Researcher: The surface in question is a patch of strands and adjoining loops on a cupin domain-containing protein from Streptomycetaceae, and a helical minibinder of 69 residues covers it.

The target sequence is MAIVLHRAEKAELGAFAPKPTSTTEGQQEALRTVWTAPEGVEAGVWEATPGRFTATREGYHEVCQILSGRASVTATGGEPVEIGPGDTLVTPAGWTGVWEVHETLRKTYVTIDLPVIPPQTPTQAPSQTRTPPQAPSQTRTPPQAPTPPVAP

The binder starts as MFERLLRSLIRMPLPAVAEALRRLARDQRFFQRFRAWLKRNERYLRRRFGRRRFDRFAQVFRRVYNGPG

Backbone model:
Amino acid sequence: MAIVLHRAEKAELGAFAPKPTSTTEGQQEALRTVWTAPEGVEAGVWEATPGRFTATREGYHEVCQILSGRASVTATGGEPVEIGPGDTLVTPAGWTGVWEVHETLRKTYVTIDLPVIPPQTPTQAPSQTRTPPQAPSQTRTPPQAPTPPVAP
Amino acid sequence: MFERLLRSLIRMPLPAVAEALRRLARDQRFFQRFRAWLKRNERYLRRRFGRRRFDRFAQVFRRVYNGPG
Repeated sequence: MAIVLHRAEKAELGAFAPKPTSTTEGQQEALRTVWTAPEGVEAGVWEATPGRFTATREGYHEVCQILSGRASVTATGGEPVEIGPGDTLVTPAGWTGVWEVHETLRKTYVTIDLPVIPPQTPTQAPSQTRTPPQAPSQTRTPPQAPTPPVAP
Repeated sequence: MFERLLRSLIRMPLPAVAEALRRLARDQRFFQRFRAWLKRNERYLRRRFGRRRFDRFAQVFRRVYNGPG
């Protein structure tokens, strides 16, 4: 069965909320999930207002197509890349970087989870027990990331 | 306090978890602190709540936190 979202560039999305990783006060995002698959694939439409935010593809790839708006995307350690309508952007799993949205940007996206457990023989990780934390700790949240090999 | 919040969320069906997390994300600083706490205590929490259950929660959390942006 095919699933259609007509006129994705104009479709109503879910409620706007602050972008969690934003460093710009008042920057918001919204999305509409069109499809999910048990294999860890999600497709939908996403929109964000102007501002700067960090992004990390923690355990998933993203392929997206820009429908409207403008942004600069800068991978950690790399140079800024400008994106706008008609562009395809791929941020593979482990990608970490910064987005600077200049004009409210809307895109379609597909996110694809990495396998949680690759095909392998069973392995037991050493068990470690830690005292539960008693209060929330404040911390800088580093981007993570297994990066793909940098040398092609 | 974060552990009590996690206990209440992790028992919910995953779609309800995502919805609850989106509501929590309206307080950006709180949500960022919750994320940091989850990462810092990952090994303990996997043991406390079970690896499979915690990893499913964490996956939903990462999707809400980082999102498609």

How do they meet?

Modeller: Every structure and binding effect here is computed, and however plausible, none is measured. The binder's third helix lies along the target loop around Pro20. Its fourth helix sets Arg63 against the target's acidic Glu42 and Asp113, and its tail rests Pro68 on the target's Leu31, Trp46 and Tyr109.

Researcher: Each round is judged against the incumbent, the best design so far. What comes of R47Q+G67R, in the third helix and the tail?

Modeller: Predicted binding is far weaker, and the starting design stays. Binder Arg47 has no lasting contact, while Gly67 hydrogen-bonds through its backbone to target Tyr60. The variant cannot be placed reliably on the target. The tail may need glycine's small size or flexibility, but the two swaps are not separated.

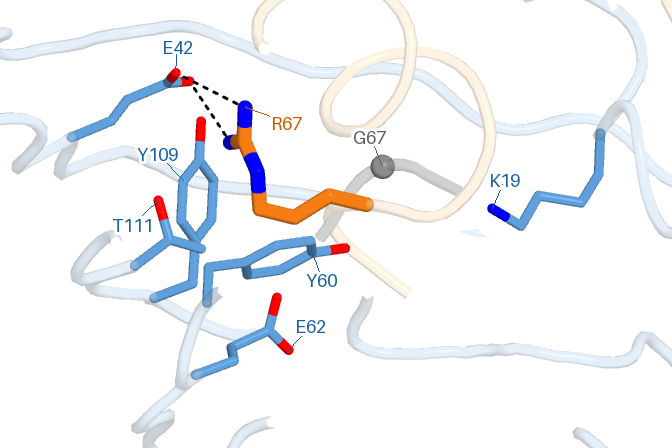
G67R with target Tyr60, Glu62 and Tyr109, showing the old side chain in gray, the new in orange and target residues in blue. These views use one predicted model apiece and draw its polar contacts as dashes; a bond that most other predictions lack is treated as absent in the text.

Researcher: What about R33L+P68F, also in the third helix and tail?

Modeller: Predicted affinity is lower. Binder position 33 stays off the interface. Phe68 keeps proline's nonpolar partners and also reaches target Glu42 and Thr111, but of the backbone hydrogen bonds to target Arg57 and Lys107, only the latter survives. Touching more residues need not mean fitting better.

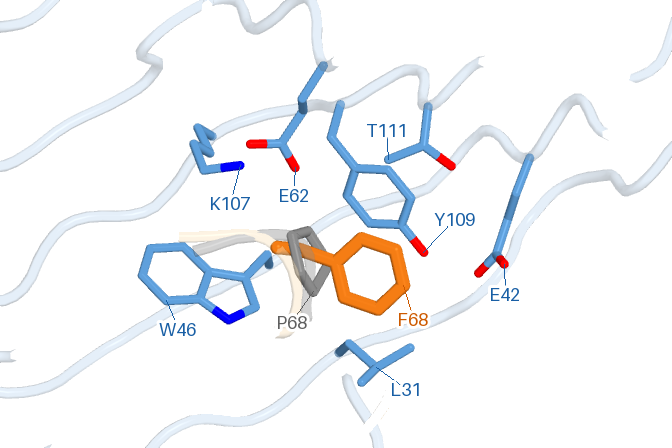
P68F among target Leu31, Glu42, Trp46, Tyr109 and Thr111.

Researcher: And W37I+P68Q, in the same two segments?

Modeller: Predicted binding is reduced. Neither residue at binder position 37 engages the target. Gln68 meets target Trp46, Tyr109 and Glu62 but loses Leu31 and the bond to Arg57, and the binder moves. Both replacements suggest that proline's compact, rigid ring suits this site, though each comes with a second swap.

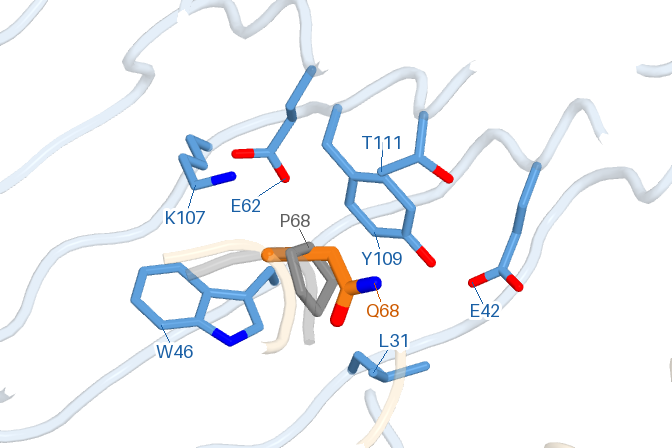
P68Q among target Leu31, Trp46, Glu62 and Tyr109.

Researcher: What does A25F do in the second helix?

Modeller: It is computed to be probably unfavorable, so the incumbent stands. Binder Ala25 grazes target Pro18 and Pro20, whereas phenylalanine presses against Pro20. Aromatic rings often pair well with proline, so the contacts do not explain the apparent loss.

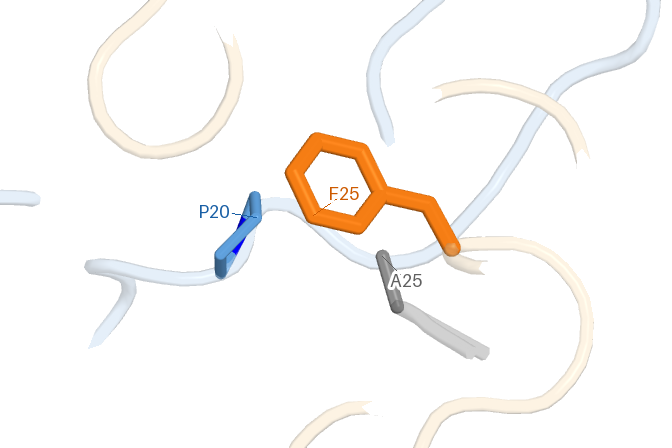
A25F beside target Pro20.

Researcher: How does F2M+Y44W fare, in the first and third helices?

Modeller: Predicted binding is essentially unchanged, and neither swap is kept. The binder shifts, but both positions remain hydrophobic and without a regular partner on the target.

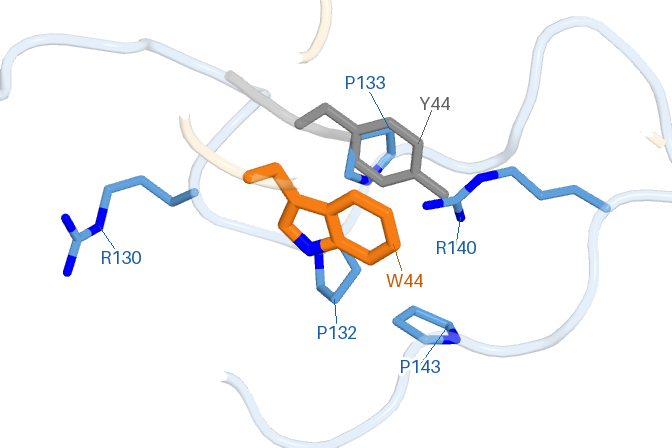
Y44W with target Arg130, Pro132 and Pro133.

Researcher: What about D55A in the fourth helix?

Modeller: Predicted binding is improved, making this the new incumbent. Binder Asp55 has no stable contact, and alanine only brushes target Val116. As the binder resettles, its Pro15 meets target Thr36, its Arg26 meets Ala17, and its Gln59 hydrogen-bonds to the backbone of Gly59. Binder Gln28 gives up its bonds to target Lys19 and Pro20. Alanine may help by steadying the helix, or by removing a charge beside a nonpolar residue.

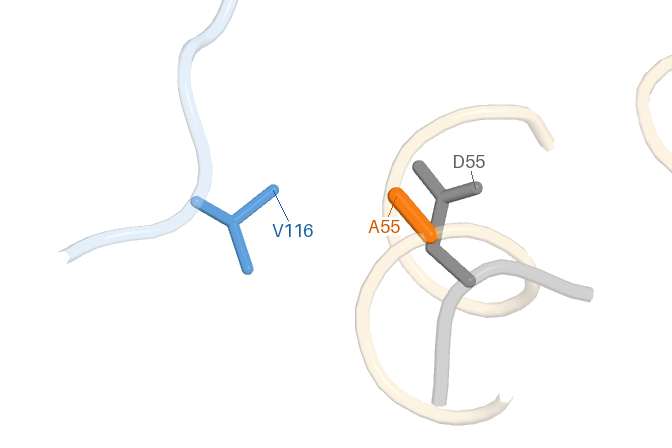
D55A beside target Val116.

Researcher: With Ala55 in place, what does E42A do in the binder's third helix?

Modeller: Predicted affinity is about level, so the swap is dropped. Neither side chain holds on to the target. The binder moves and its Gly67 loses the hydrogen bond to target Tyr60, which suggests that this bond is dispensable.

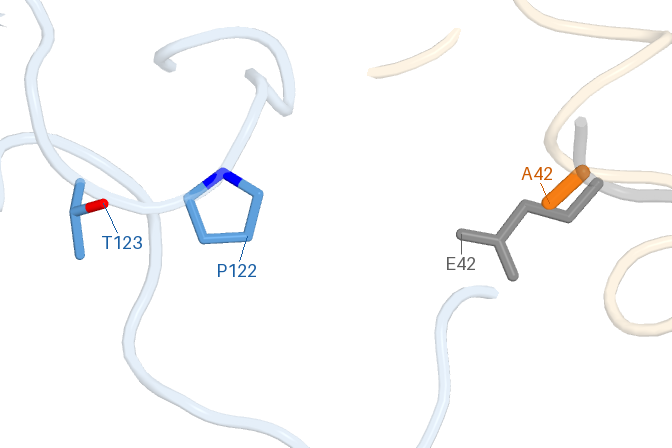
E42A with target Pro122 and Thr123.

Researcher: And L14I+R52Y, in the second and fourth helices?

Modeller: Predicted binding is stronger, and both swaps join Ala55 in the incumbent. Binder Leu14 has no persistent contact, but Ile14 sits against target Gly40. Binder Arg52 only skims target Pro118, whereas Tyr52 lies against Val116, plausibly a good nonpolar partner for its ring.

The binder also repositions. Its Pro15 adds target Ala37 and Pro38, while its Arg26 leaves Ala17 and its Phe31 and Gln32 leave Pro20. The gain may come from closer nonpolar packing, but neither swap can take the credit alone.

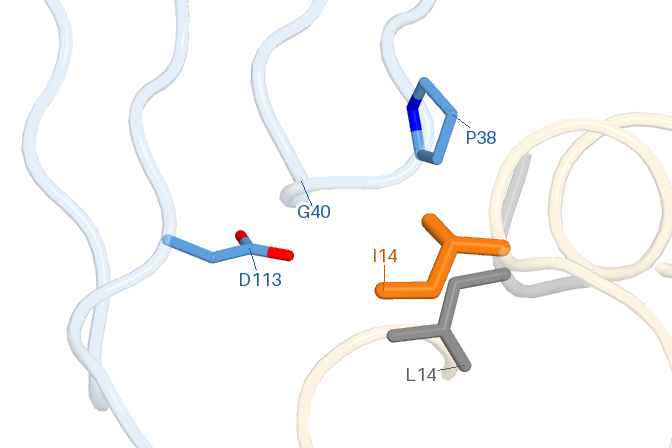
L14I with target Pro38, Gly40 and Asp113, the old binder overlaid on the new pose.

Researcher: What happens with R63T in the fourth helix?

Modeller: Predicted affinity is much lower, and arginine stays. Binder Arg63 forms salt bridges with target Glu42 and Asp113 and lies against Tyr60 and Thr111. Threonine, short and neutral, keeps only a faint touch on Tyr60. The binder regains its contacts with target Pro20, but its second helix loses Thr36, Ala37 and Gly40. A long, positive side chain spanning both acids appears to anchor the interface.

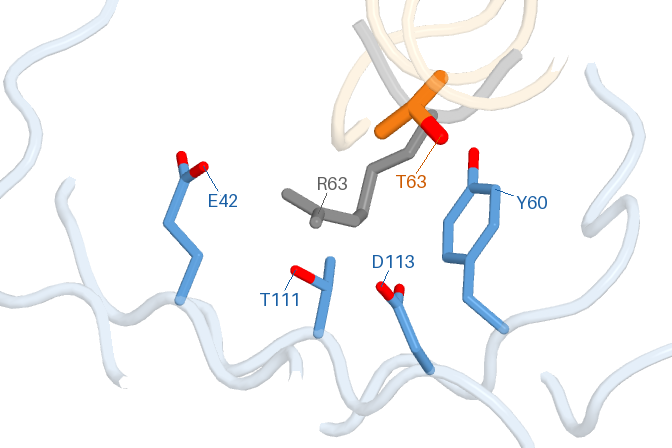
R63T with target Glu42, Tyr60, Thr111 and Asp113.

Researcher: What about R51A in that same helix?

Modeller: Predicted binding is much the same, so it is not adopted. Binder Arg51 brushes target Pro119 and Gln120, and after a shift alanine nestles against Pro119. This arginine has no salt bridge with the target to lose, which may explain the tolerance.

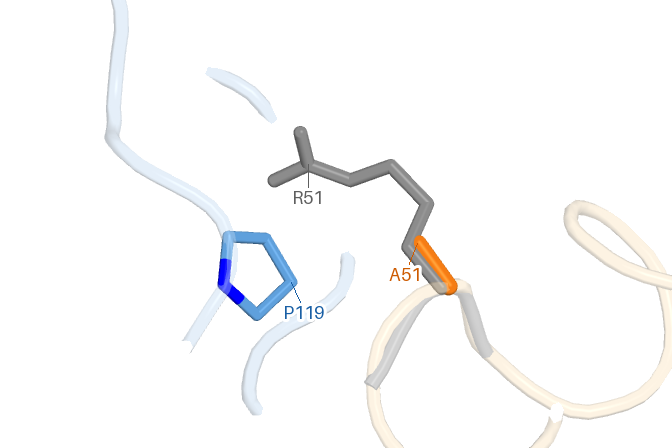
R51A beside target Pro119, the old binder overlaid on the new pose.

Researcher: How does R29M+E42D do, both in the third helix?

Modeller: The pair is computed to be neutral and is left out. Neither position engages the target before or after. Elsewhere, binder Arg56 gains a salt bridge to target Asp113 while Ile14 loses target Gly40, changes that may offset each other.

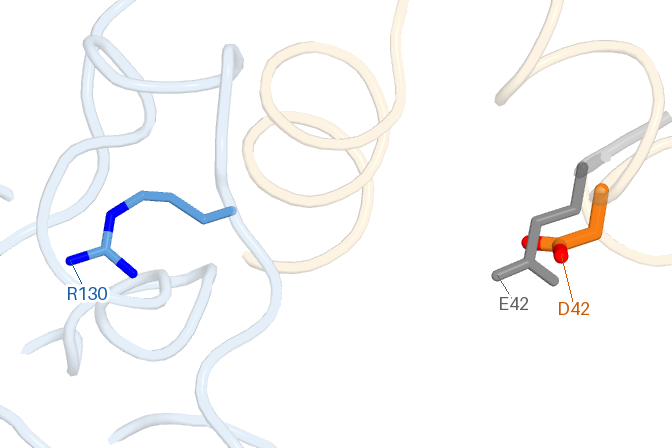
E42D with target Arg130.

Researcher: And L9I in the first helix?

Modeller: Predicted affinity holds steady, as does the incumbent. The binder adjusts its position, but its residue 9 is away from the target with either of these similar side chains.

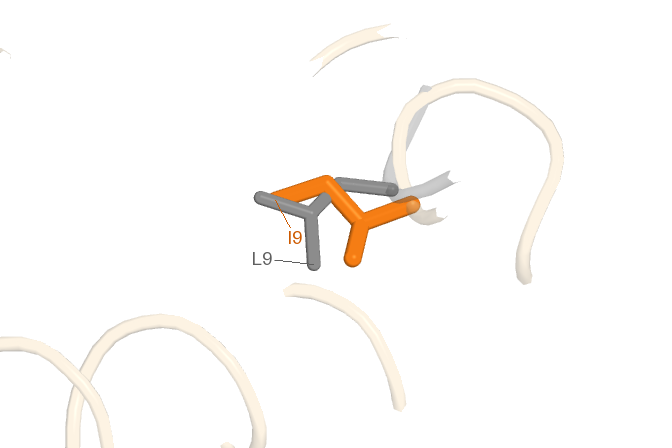
L9I with no target residue near enough to draw, the old binder overlaid on the new pose.

Researcher: What does W37Y do in the third helix?

Modeller: It leaves predicted binding about the same and is not kept. The binder settles differently, yet neither aromatic ring finds a lasting partner on the target.

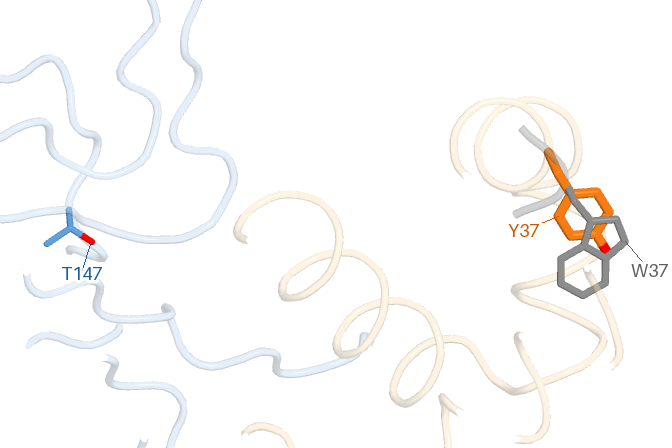
W37Y with target Thr147.

Researcher: What about Q32L, in the same helix?

Modeller: There is no clear change in predicted affinity, so glutamine remains. Binder Gln32 has already lost its bond to target Pro20 in the incumbent, and leucine adds no contact. Binder Arg56 picks up target Asp113 and the backbone of Glu39, while Ile14 slips off target Gly40.

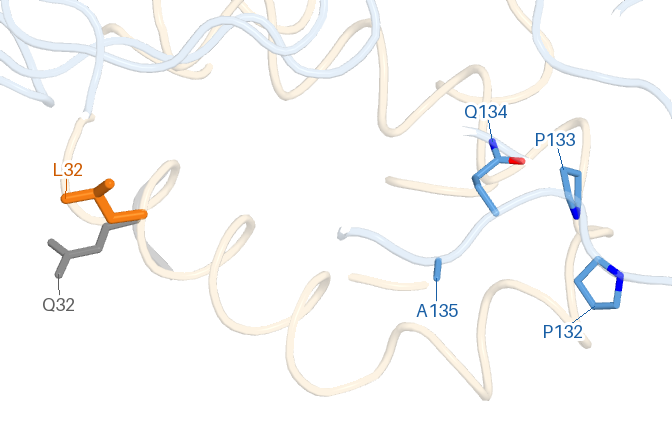
Q32L with target Pro132, Pro133, Gln134 and Ala135.

Researcher: And R29M on its own?

Modeller: Predicted binding is again unchanged, and the swap is set aside. The binder moves, but neither arginine nor methionine grips the target, so this charge seems unimportant to the interface.

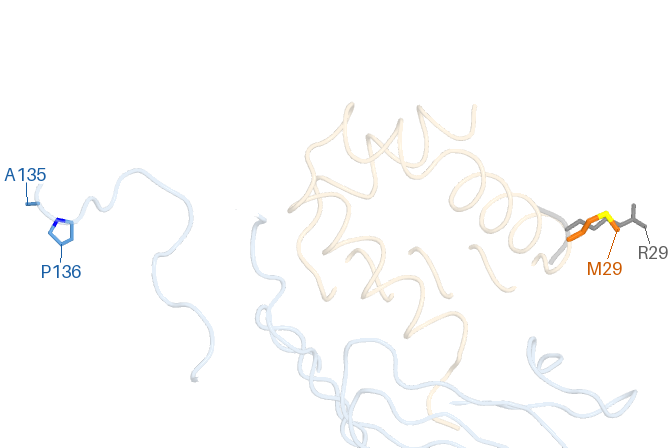
R29M with target Ala135 and Pro136.

Researcher: How does R51A+Y65F fare in the fourth helix?

Modeller: Predicted affinity matches the incumbent's, which stays. Binder Ala51 again meets target Pro119, and Phe65 rests on target Pro20 and Thr21 just as tyrosine does. The ring seems sufficient there without the hydroxyl.

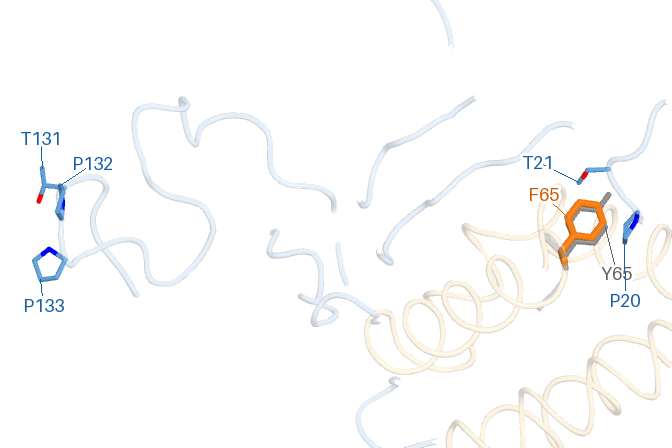
Y65F with target Pro20 and Thr21.

Researcher: What comes of Y44F in the third helix?

Modeller: It is computed to make little difference and is dropped. The binder shifts, but like tyrosine and tryptophan at position 44, phenylalanine has no regular contact with the target.

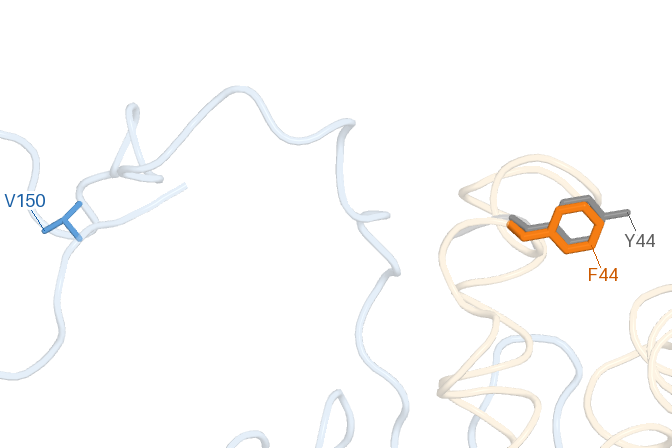
Y44F with target Val150.

Researcher: And N41D, a helical turn earlier?

Modeller: Predicted binding stays level, so asparagine is retained. Despite some movement of the binder, neither the amide nor the acid finds a stable partner on the target.

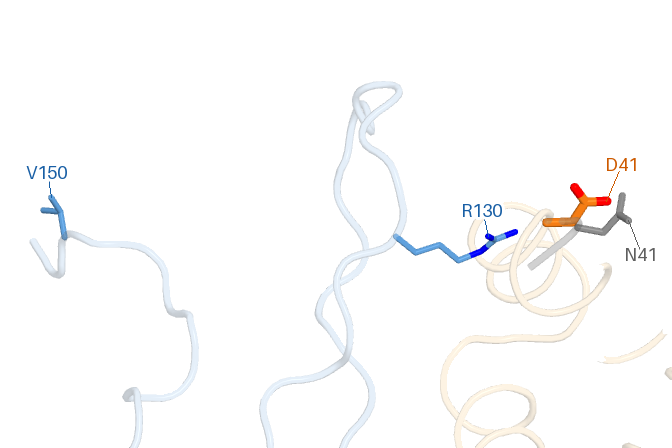
N41D with target Arg130 and Val150.

Researcher: What does R26K do in the second helix?

Modeller: Predicted affinity is about the same, and the incumbent stands. Binder Arg26 no longer reaches target Ala17, and lysine preserves the charge while also staying clear of the target as the binder resettles.

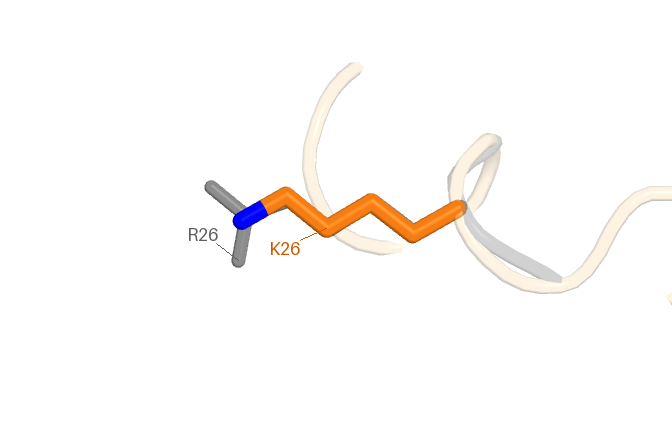
R26K with no target residue near enough to draw, the old binder overlaid on the new pose.

Researcher: Which design is best overall?

Modeller: The one carrying L14I+R52Y+D55A. Its predicted binding is far stronger than that of the starting design, and its interface is modelled with confidence.

Its sequence is MFERLLRSLIRMPIPAVAEALRRLARDQRFFQRFRAWLKRNERYLRRRFGRYRFARFAQVFRRVYNGPG

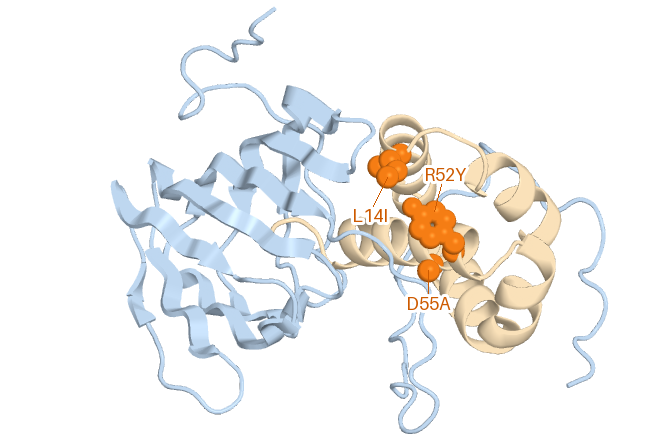
The whole final complex, with the target in pale blue, the binder in pale orange and side chains that differ from the start as orange spheres.

Researcher: What does this target want from a binder?

Modeller: The predictions favor a long, positive residue at binder position 63, bridging target Glu42 and Asp113. In the tail they favor Gly67 and a compact Pro68 against target Leu31, Trp46 and Tyr109, although that evidence comes from paired swaps. Either tyrosine or phenylalanine at binder position 65 serves target Pro20 and Thr21.

They also favor alanine over aspartate at binder position 55 and, as a pair, Ile14 against target Gly40 with Tyr52 against target Val116. Other modelled contacts are untested by swaps: binder Pro15 lies on target Thr36 to Pro38, binder Arg22 and Arg62 pair with target Glu42 and Glu58 respectively, and binder Gln59, Asn66 and Gly69 add hydrogen bonds.

The predictions argue against a short, neutral residue at binder position 63, larger side chains at 67 and 68, and probably a bulky ring at 25. Most swaps at positions that do not touch the target leave predicted binding where it is.